The target, a UBC core domain-containing protein from a eukaryote: MRHWTGTIIGPPNTVHDGRIYTLKIYCDENYPNKPPQVRFETRVAMNGVSDTGVVDLQRFPLLASWNREDTMEKVLVVLRREMASPANRKLPQPQEGTIY

The starting design, a minibinder of 91 residues: SLAERKREYNILKRFKNILKKIMKEEVKKAKKEKRKEIEEEFNEVFEIIDLLMEGVASGKIKFSALEPVFAYDTKGGESRKKLKNLLKKHQ

Computed backbone of the complex, before any changes:
């Protein structure tokens, strides 16, 4: 099991603006044929992220149809862009910088 | 505005500081023979972030055009390549 740490800066003009999120990304031997397991360490409220920070990649169309050419950067970019979606951009957030 | 660019500069500075903490954790976990390699990979990223910070502060780089994400990967750093390309594009 390989582990990576990911980091996202929250997009401007959203409730996430200026916040910095750390994520844990777990890959087994099936990566990149299968998607990684992704979990936020920094608390966030957004669609597709559970109450324990687990990311459900199936909730994100560009990640649900995983291709072996997809990268961890794409995962982070997709998550960041979803923070700015209408459903998420004004969603009340936990206290900045808290963790699960 | 100047106040807005200062805020954006400081966001990137906080991002760099978090990456420094991540580097220290990865170095501590790593085998001794890998530690220098990890530090060198992160230092390259820090140099890129420093240039982005200067560009944002001067107004030469639009902060909203950046997609600042980073995933540490000892096998070649996909985000490192993207950050380098972004910097080259804005030079």
């Amino acid at each position: 099991m390989r582990h990576w740490t990911g980091t996202i800066i929250g997009p401007p003009n959203t409730v996430h603006d200026g916040r910095i999120y750390t994520l844990k990304i777990y890959c087994d031997e099936n990566y990149p044929n299968k998607p990684p397991q992704v979990r936020f360490e920094t608390r966030v409220a957004m669609n597709g992220v559970s109450d324990t920070g687990v990311v459900d990649l199936q909730r994100f169309p560009l990640l649900a149809s995983w291709n072996r050419e997809d990268t961890m950067e794409k995962v982070l970019v997709v998550l960041r862009r979803e923070m700015a979606s209408p459903a998420n951009r004004k969603l009340p957030q936990p206290q900045e910088g808290t963790i699960y | 505005s100047l106040a807005e660019r200062k805020r954006e500069y400081n966001i990137l500075k906080r991002f760099k500081n978090i990456l420094k903490k991540i580097m220290k954790e990865e170095v501590k976990k790593a085998k001794k023979e890998k530690r220098k390699e990890i530090e060198e990979e992160f230092n390259e990223v820090f140099e890129i972030i420093d240039l982005l910070m200067e560009g944002v502060a001067s107004g030469k780089i639009k902060f909203s055009a950046l997609e600042p994400v980073f995933a540490y990967d000892t096998k070649g750093g996909e985000s490192r390549k993207k950050l380098k390309n972004l910097l080259k594009k804005h030079q």

The site centers on an exposed target strand running through Trp4, Thr5, Thr7 and Ile9. A short binder strand pairs with it through backbone hydrogen bonds, while the binder's first helix lies across Thr5, Thr7, Ile9 and Ile20 and reaches the acidic Asp17 and Glu96. On the other flank, the binder meets a target helix bearing Glu73, Leu76, Arg80 and Arg81. All structures here are computed, and every effect on binding is a prediction drawn from them rather than a measurement. Mutations are always in the binder, and each mutant is made from, and compared with, the best design so far.

The first mutant, Asp73→Glu + Thr74→Ile, is predicted to perform like the starting design. The longer acid rests against the target's Trp4 as aspartate did. Ile74 lies against the target's His3 and Trp4 and forms a backbone hydrogen bond with His3, where threonine only grazed Trp4. The added contacts bring no clear benefit, and the starting design stays.

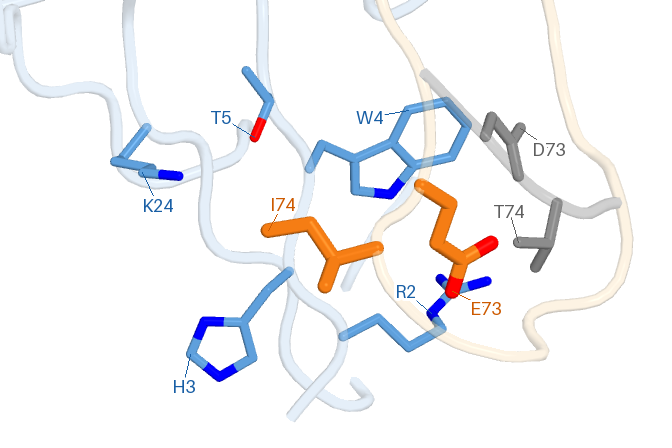
Asp73→Glu + Thr74→Ile beside the target's His3, Trp4 and Thr5, with old side chains in gray, new ones in orange and target residues in blue. The close-ups each come from a single predicted structure, whose polar contacts are dashed; the description keeps to bonds found in a majority of the models.

With Arg14→Gly + Phe70→Val + Thr74→Ser + Glu78→Gln introduced, predicted affinity falls steeply. No reliable binding arrangement emerges, so only the former contacts can be read. Arg14 lay against the target's Ile20, bonded to the Gly18 backbone and paired with Glu96. Glycine has no side chain for this and also weakens helices, making it a plausible cause, though Phe70, in the paired strand, changes too.

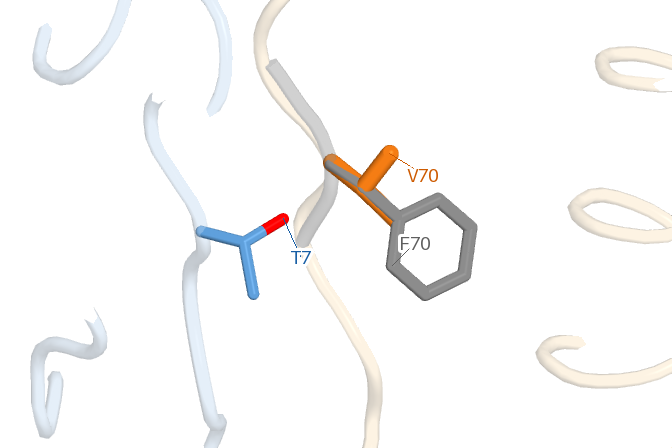
Phe70→Val near the target's Thr7.

Modeling suggests that, upon Ile18→Thr + Leu51→Lys + Phe70→Tyr + Asp73→Asn, the binder gains affinity. The contacts do not explain why. Thr18 still touches the target's Ile20, Tyr70 keeps the backbone bond to Thr7, Asn73 stays against Trp4, and position 51 remains off the interface. All four mutations are carried forward.

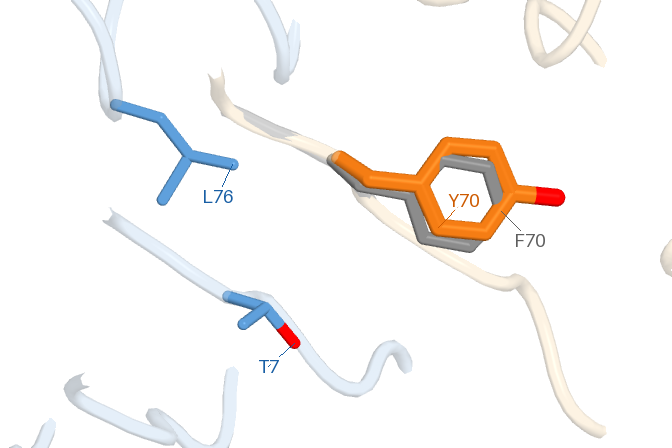
Phe70→Tyr near the target's Thr7 and Leu76.

The Arg14→Lys + Asn73→Ala mutant's predicted grip is looser than before. Lysine preserves arginine's links to the target's Gly18 and Glu96, but the small alanine only brushes Trp4 and its surroundings. The binder shifts, and its Pro68 loses hold of the target's Ile9. Position 73 seems the likelier source of the loss.

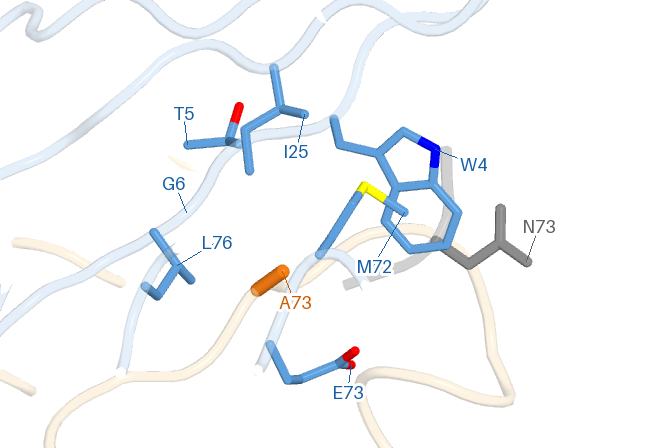
Asn73→Ala near the target's Trp4, Met72 and Leu76, with the earlier binder overlaid on the new pose.

The next mutant, Leu19→Gln + Lys82→Arg, is expected to outperform the best design so far. In the first helix, leucine merely rested on the target's Thr7, whereas glutamine hydrogen-bonds to it, a natural match for a hydroxyl-bearing side chain. Position 82 trades contact with the target's Thr71 for a faint touch on Glu73. The new bond may account for the gain, and both mutations are kept.

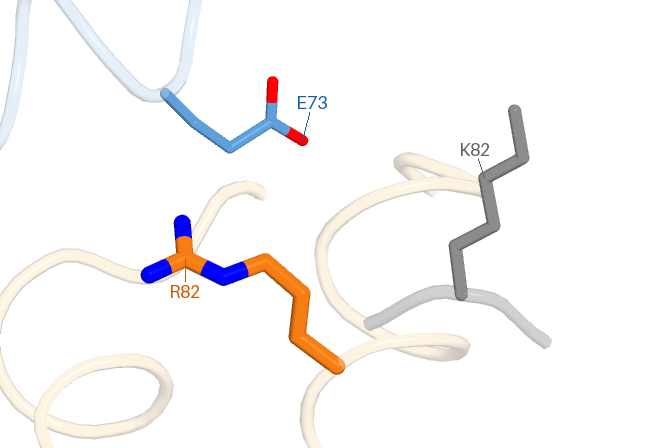
Lys82→Arg near the target's Glu73, with the earlier binder overlaid on the new pose.

With Phe15→Leu + Tyr70→Asn in place, computed affinity drops sharply. Phe15 covered the target's Thr7 and Ile9, but leucine scarcely reaches Thr7 and Ile20. Tyr70, which in the current model has a backbone bond to the target's Ile9 and leans on Arg80, gives way to an asparagine lying against Glu73. Removing both rings probably leaves the center of the interface poorly filled.

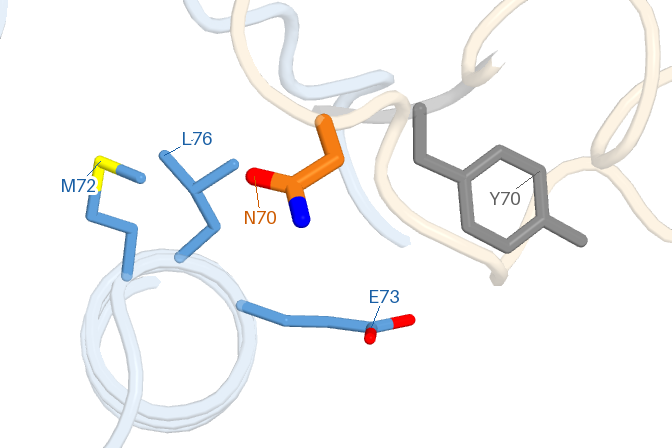
Tyr70→Asn near the target's Met72, Glu73 and Leu76, with the earlier binder overlaid on the new pose.

Upon Arg7→Glu + Glu25→Leu + Glu67→Arg + Glu78→His, the modeled binder loses much of its affinity. It finds no dependable placement. Arg7 formed a salt bridge with the target's Asp17, which glutamate would repel, and Arg67 would bring positive charge toward the target's Arg80 and Arg81. Either reversal could be responsible, and the other mutations cannot be excluded.

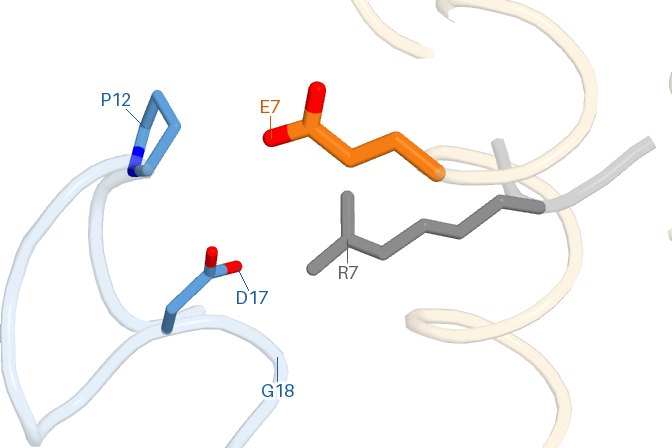
Arg7→Glu near the target's Pro12, Asp17 and Gly18.

The Phe63→Trp + Thr74→Pro mutant is predicted to grip more tightly than before. Phe63, in a loop, had no lasting contact, but the larger indole reaches the target's Ile9 and Pro12, both good nonpolar partners for a flat ring. Proline gives up the hydrogen bonds that Thr74 had come to make with the target's Thr5, though it may stiffen its loop. The binder's Glu67 also gains a salt bridge to the target's Arg80. Both mutations are retained.

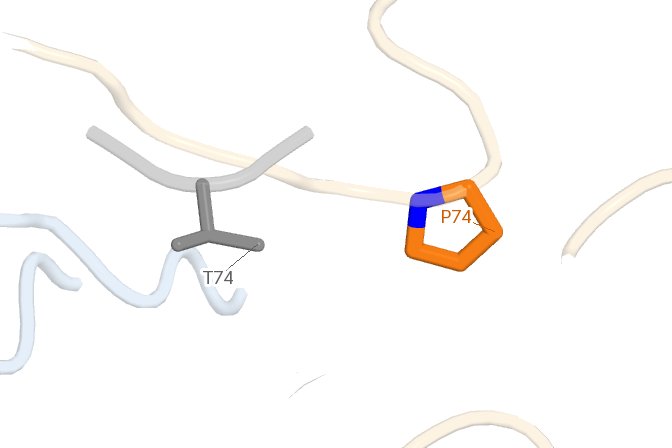
Thr74→Pro, with the earlier binder overlaid on the new pose and no target residue close enough to draw.

By prediction, Phe15→Tyr + Gln19→Met underperforms the best design so far. Tyrosine keeps phenylalanine's contacts and adds a hydrogen bond to the target's Thr7, while methionine forfeits glutamine's bond to that residue. The binder's Trp63 leaves the target's Pro12, and Pro68 loses its backbone bond to Ile9. Moving the hydrogen bond to position 15 may disturb the neighboring fit.

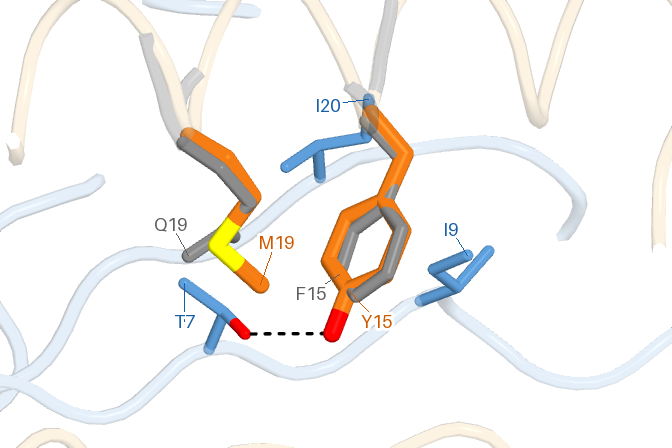
Phe15→Tyr + Gln19→Met near the target's Thr7, Ile9 and Ile20.

With Glu33→Ser + Glu67→Asp + Tyr72→Phe + Asn73→Pro introduced, expected affinity declines. Glu67 bridged the target's Arg80 and Arg81, but the shorter aspartate reaches only Arg80. Asn73 had settled into hydrogen bonds with the backbone of the target's Met1 and His3, which proline exchanges for a backbone bond to Trp4. Phe72 preserves strand pairing and position 33 makes no steady contact, so suspicion falls on positions 67 and 73.

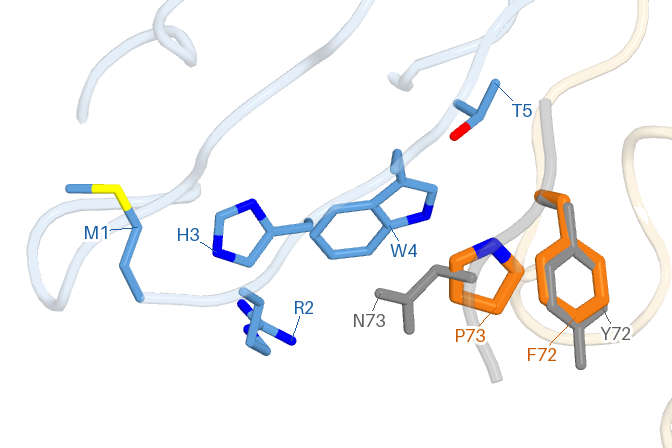
Tyr72→Phe + Asn73→Pro beside the target's Met1, His3, Trp4 and Thr5.

Modeling indicates that Phe15→Trp + Glu67→Phe costs the binder a great deal of affinity. Trp15 hydrogen-bonds to the target's Thr7 and covers Ile9 and Ile20, but, as with tyrosine, Trp63 comes away from the target's Pro12. Phe67 lies on the target's Glu73 and Val77 and cannot pair with the arginines. The added nonpolar surface appears to be a poor substitute for those salt bridges.

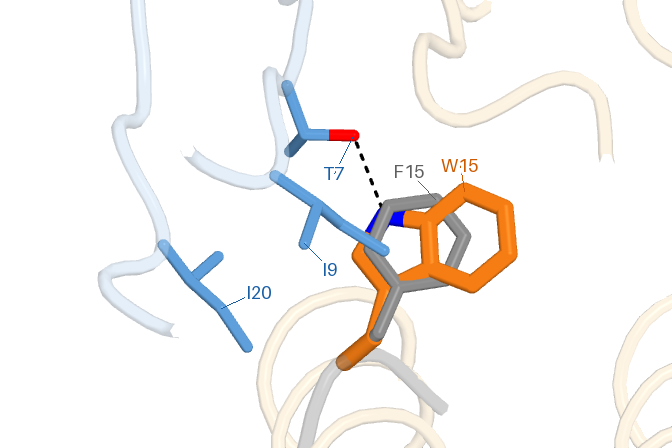
Phe15→Trp near the target's Thr7, Ile9 and Ile20.

The computed grip of Leu12→Met + Leu86→Arg is weaker than before. Position 12 only skims the target's Ile9 in either form. Arg86 makes a salt bridge with the target's Glu73, which leucine hardly touched, but the binder's Glu67, Pro68 and Val69 lose packing against Val77 and Arg80 of the target helix. A new ion pair at the rim apparently cannot repay that loss.

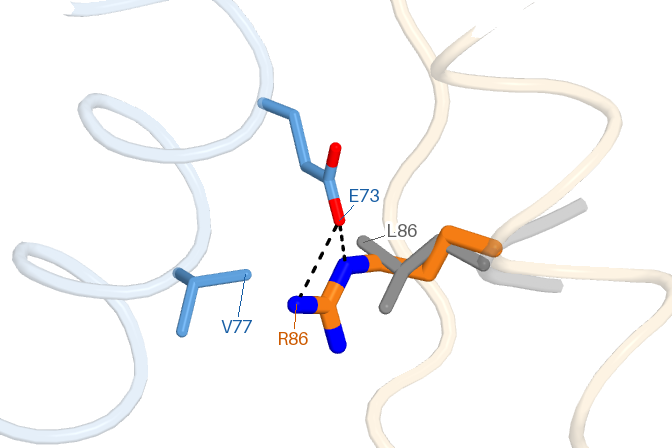
Leu86→Arg near the target's Glu73 and Val77.

The Leu66→Lys + Glu67→Pro mutant is predicted to fall far behind the best design so far. Leu66 grazed the target's Arg80, and lysine finds no steady partner. Proline abandons the salt bridges to the target's Arg80 and Arg81 and only brushes Ile9. Losing the acid while adding a positive charge probably suits this basic patch badly.

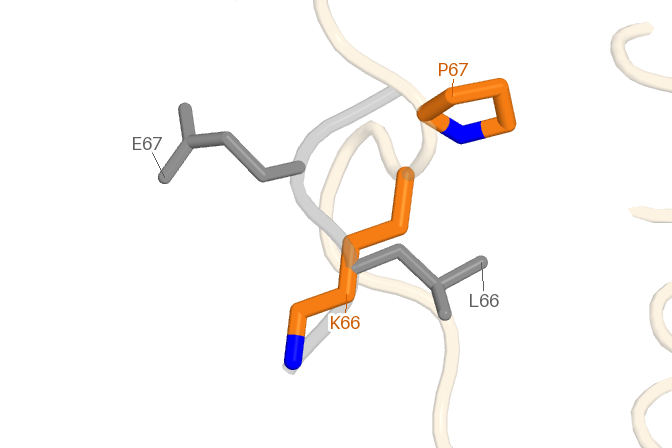
Leu66→Lys + Glu67→Pro, with the earlier binder overlaid on the new pose and no target residue close enough to draw.

With Ile22→Glu + Lys75→Leu, modeled affinity falls a long way. Glu22 keeps isoleucine's contact with the target's Thr5, adds a hydrogen bond to it and pairs with Lys24, but also approaches the like-charged Glu41. Leu75 loses lysine's contact with the target's Met1. Repulsion and the cost of stripping water from a carboxylate may outweigh the new bonds.

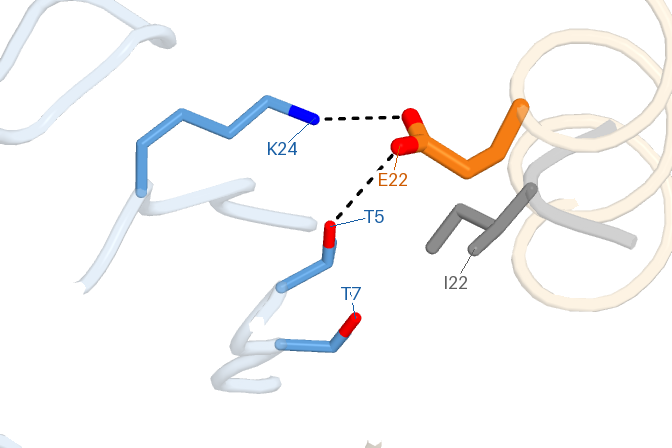
Ile22→Glu near the target's Thr5, Thr7 and Lys24.

Upon Pro68→Gln + Asn73→Val, the binder is expected to lose affinity heavily. Gln68 retains proline's contacts with the target's Ile9 and Arg80 and adds a hydrogen bond to Arg80, but it lacks proline's rigidity, and the adjacent Glu67 loses its bridge to that arginine. Valine has no amide for the target's Met1 and His3 and rests on Met72 instead. Either change could matter.

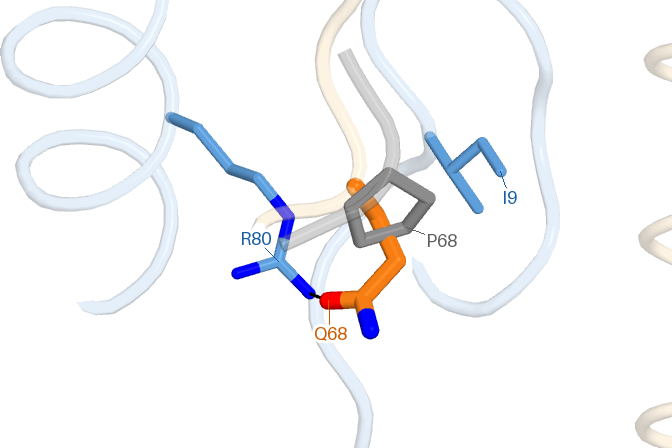
Pro68→Gln near the target's Ile9 and Arg80.

The predicted grip of Trp63→Met + Asn73→Phe is far looser than before. The complex cannot be modeled with confidence. The mutations remove both the ring that covered the target's Ile9 and Pro12 and the amide that bonded to Met1 and His3, which plausibly releases both ends of the paired strand.

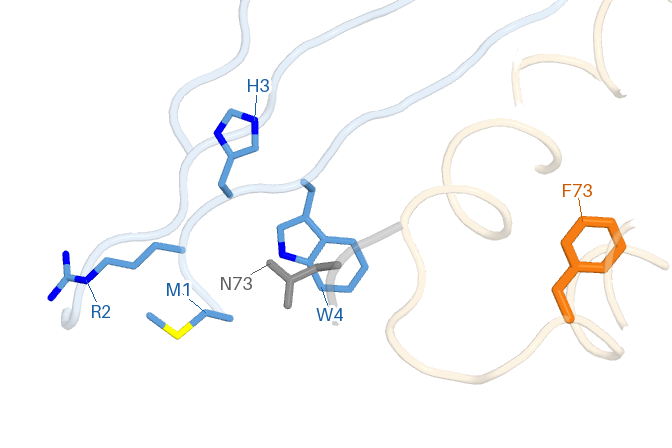
Asn73→Phe near the target's Met1, His3 and Trp4, with the mutant overlaid on the earlier design's pose.

The Trp63→Tyr + Asn73→Lys mutant is predicted to bind less well than the best design so far. The smaller ring misses the target's Pro12 and only skims Ile9. Lysine lies along the target's Trp4 and Met72 without asparagine's hydrogen bonds, and the binder's Tyr72 loses its backbone pairing with Thr5. Neither replacement seems to reproduce the earlier fit.

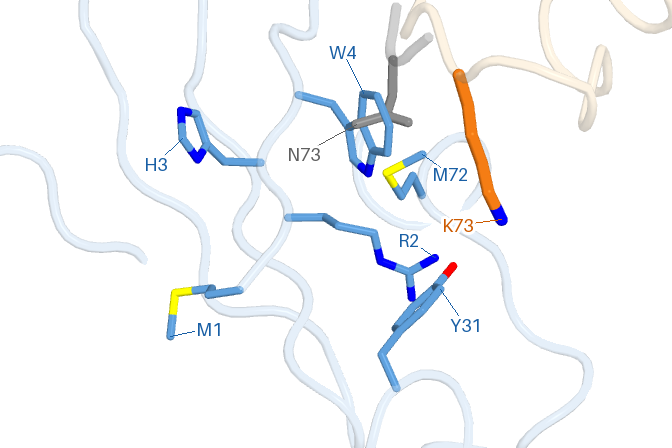
Asn73→Lys near the target's Met1, His3, Trp4 and Met72.

The best design overall carries Ile18→Thr + Leu19→Gln + Leu51→Lys + Phe63→Trp + Phe70→Tyr + Asp73→Asn + Thr74→Pro + Lys82→Arg. It is predicted to bind far better than the starting design, with a confidently modeled interface.

Its sequence is: SLAERKREYNILKRFKNTQKKIMKEEVKKAKKEKRKEIEEEFNEVFEIIDKLMEGVASGKIKWSALEPVYAYNPKGGESRKRLKNLLKKHQ

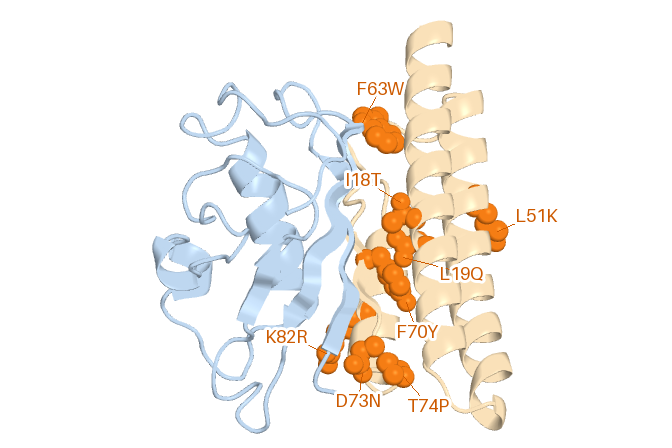
The final complex, with the target in pale blue, the binder in pale orange and the side chains that differ from the start as orange spheres.

Because the mutations came in groups, preferences at single positions remain inferences. The predictions favor a binder whose Pro68, Tyr70 and Tyr72 pair backbone to backbone with the target's Ile9, Thr7 and Thr5, with Val69 tucked against Ile8 and Leu76. Over the target strand they favor nonpolar cover of the right size: phenylalanine at binder position 15, isoleucine at 22, and tryptophan at 63 to span Ile9 and Pro12. Neutral amides suit the polar sites, with Gln19 meeting the target's Thr7 and Asn73 the backbone of Met1 and His3. Around this core, the binder's Arg7, Arg14 and Arg82 answer the target's Asp17, Glu96 and Glu73, while a full-length glutamate at 67 reaches Arg80 and Arg81.

The predictions disfavor mutants that remove or reverse the charges at binder positions 7, 14 and 67, replace Phe15, shrink the rings at 63 or 70, put an acid at 22, or place a nonpolar or basic residue at 73. They also give little reason to add a hydrogen bond or salt bridge at the expense of the existing fit.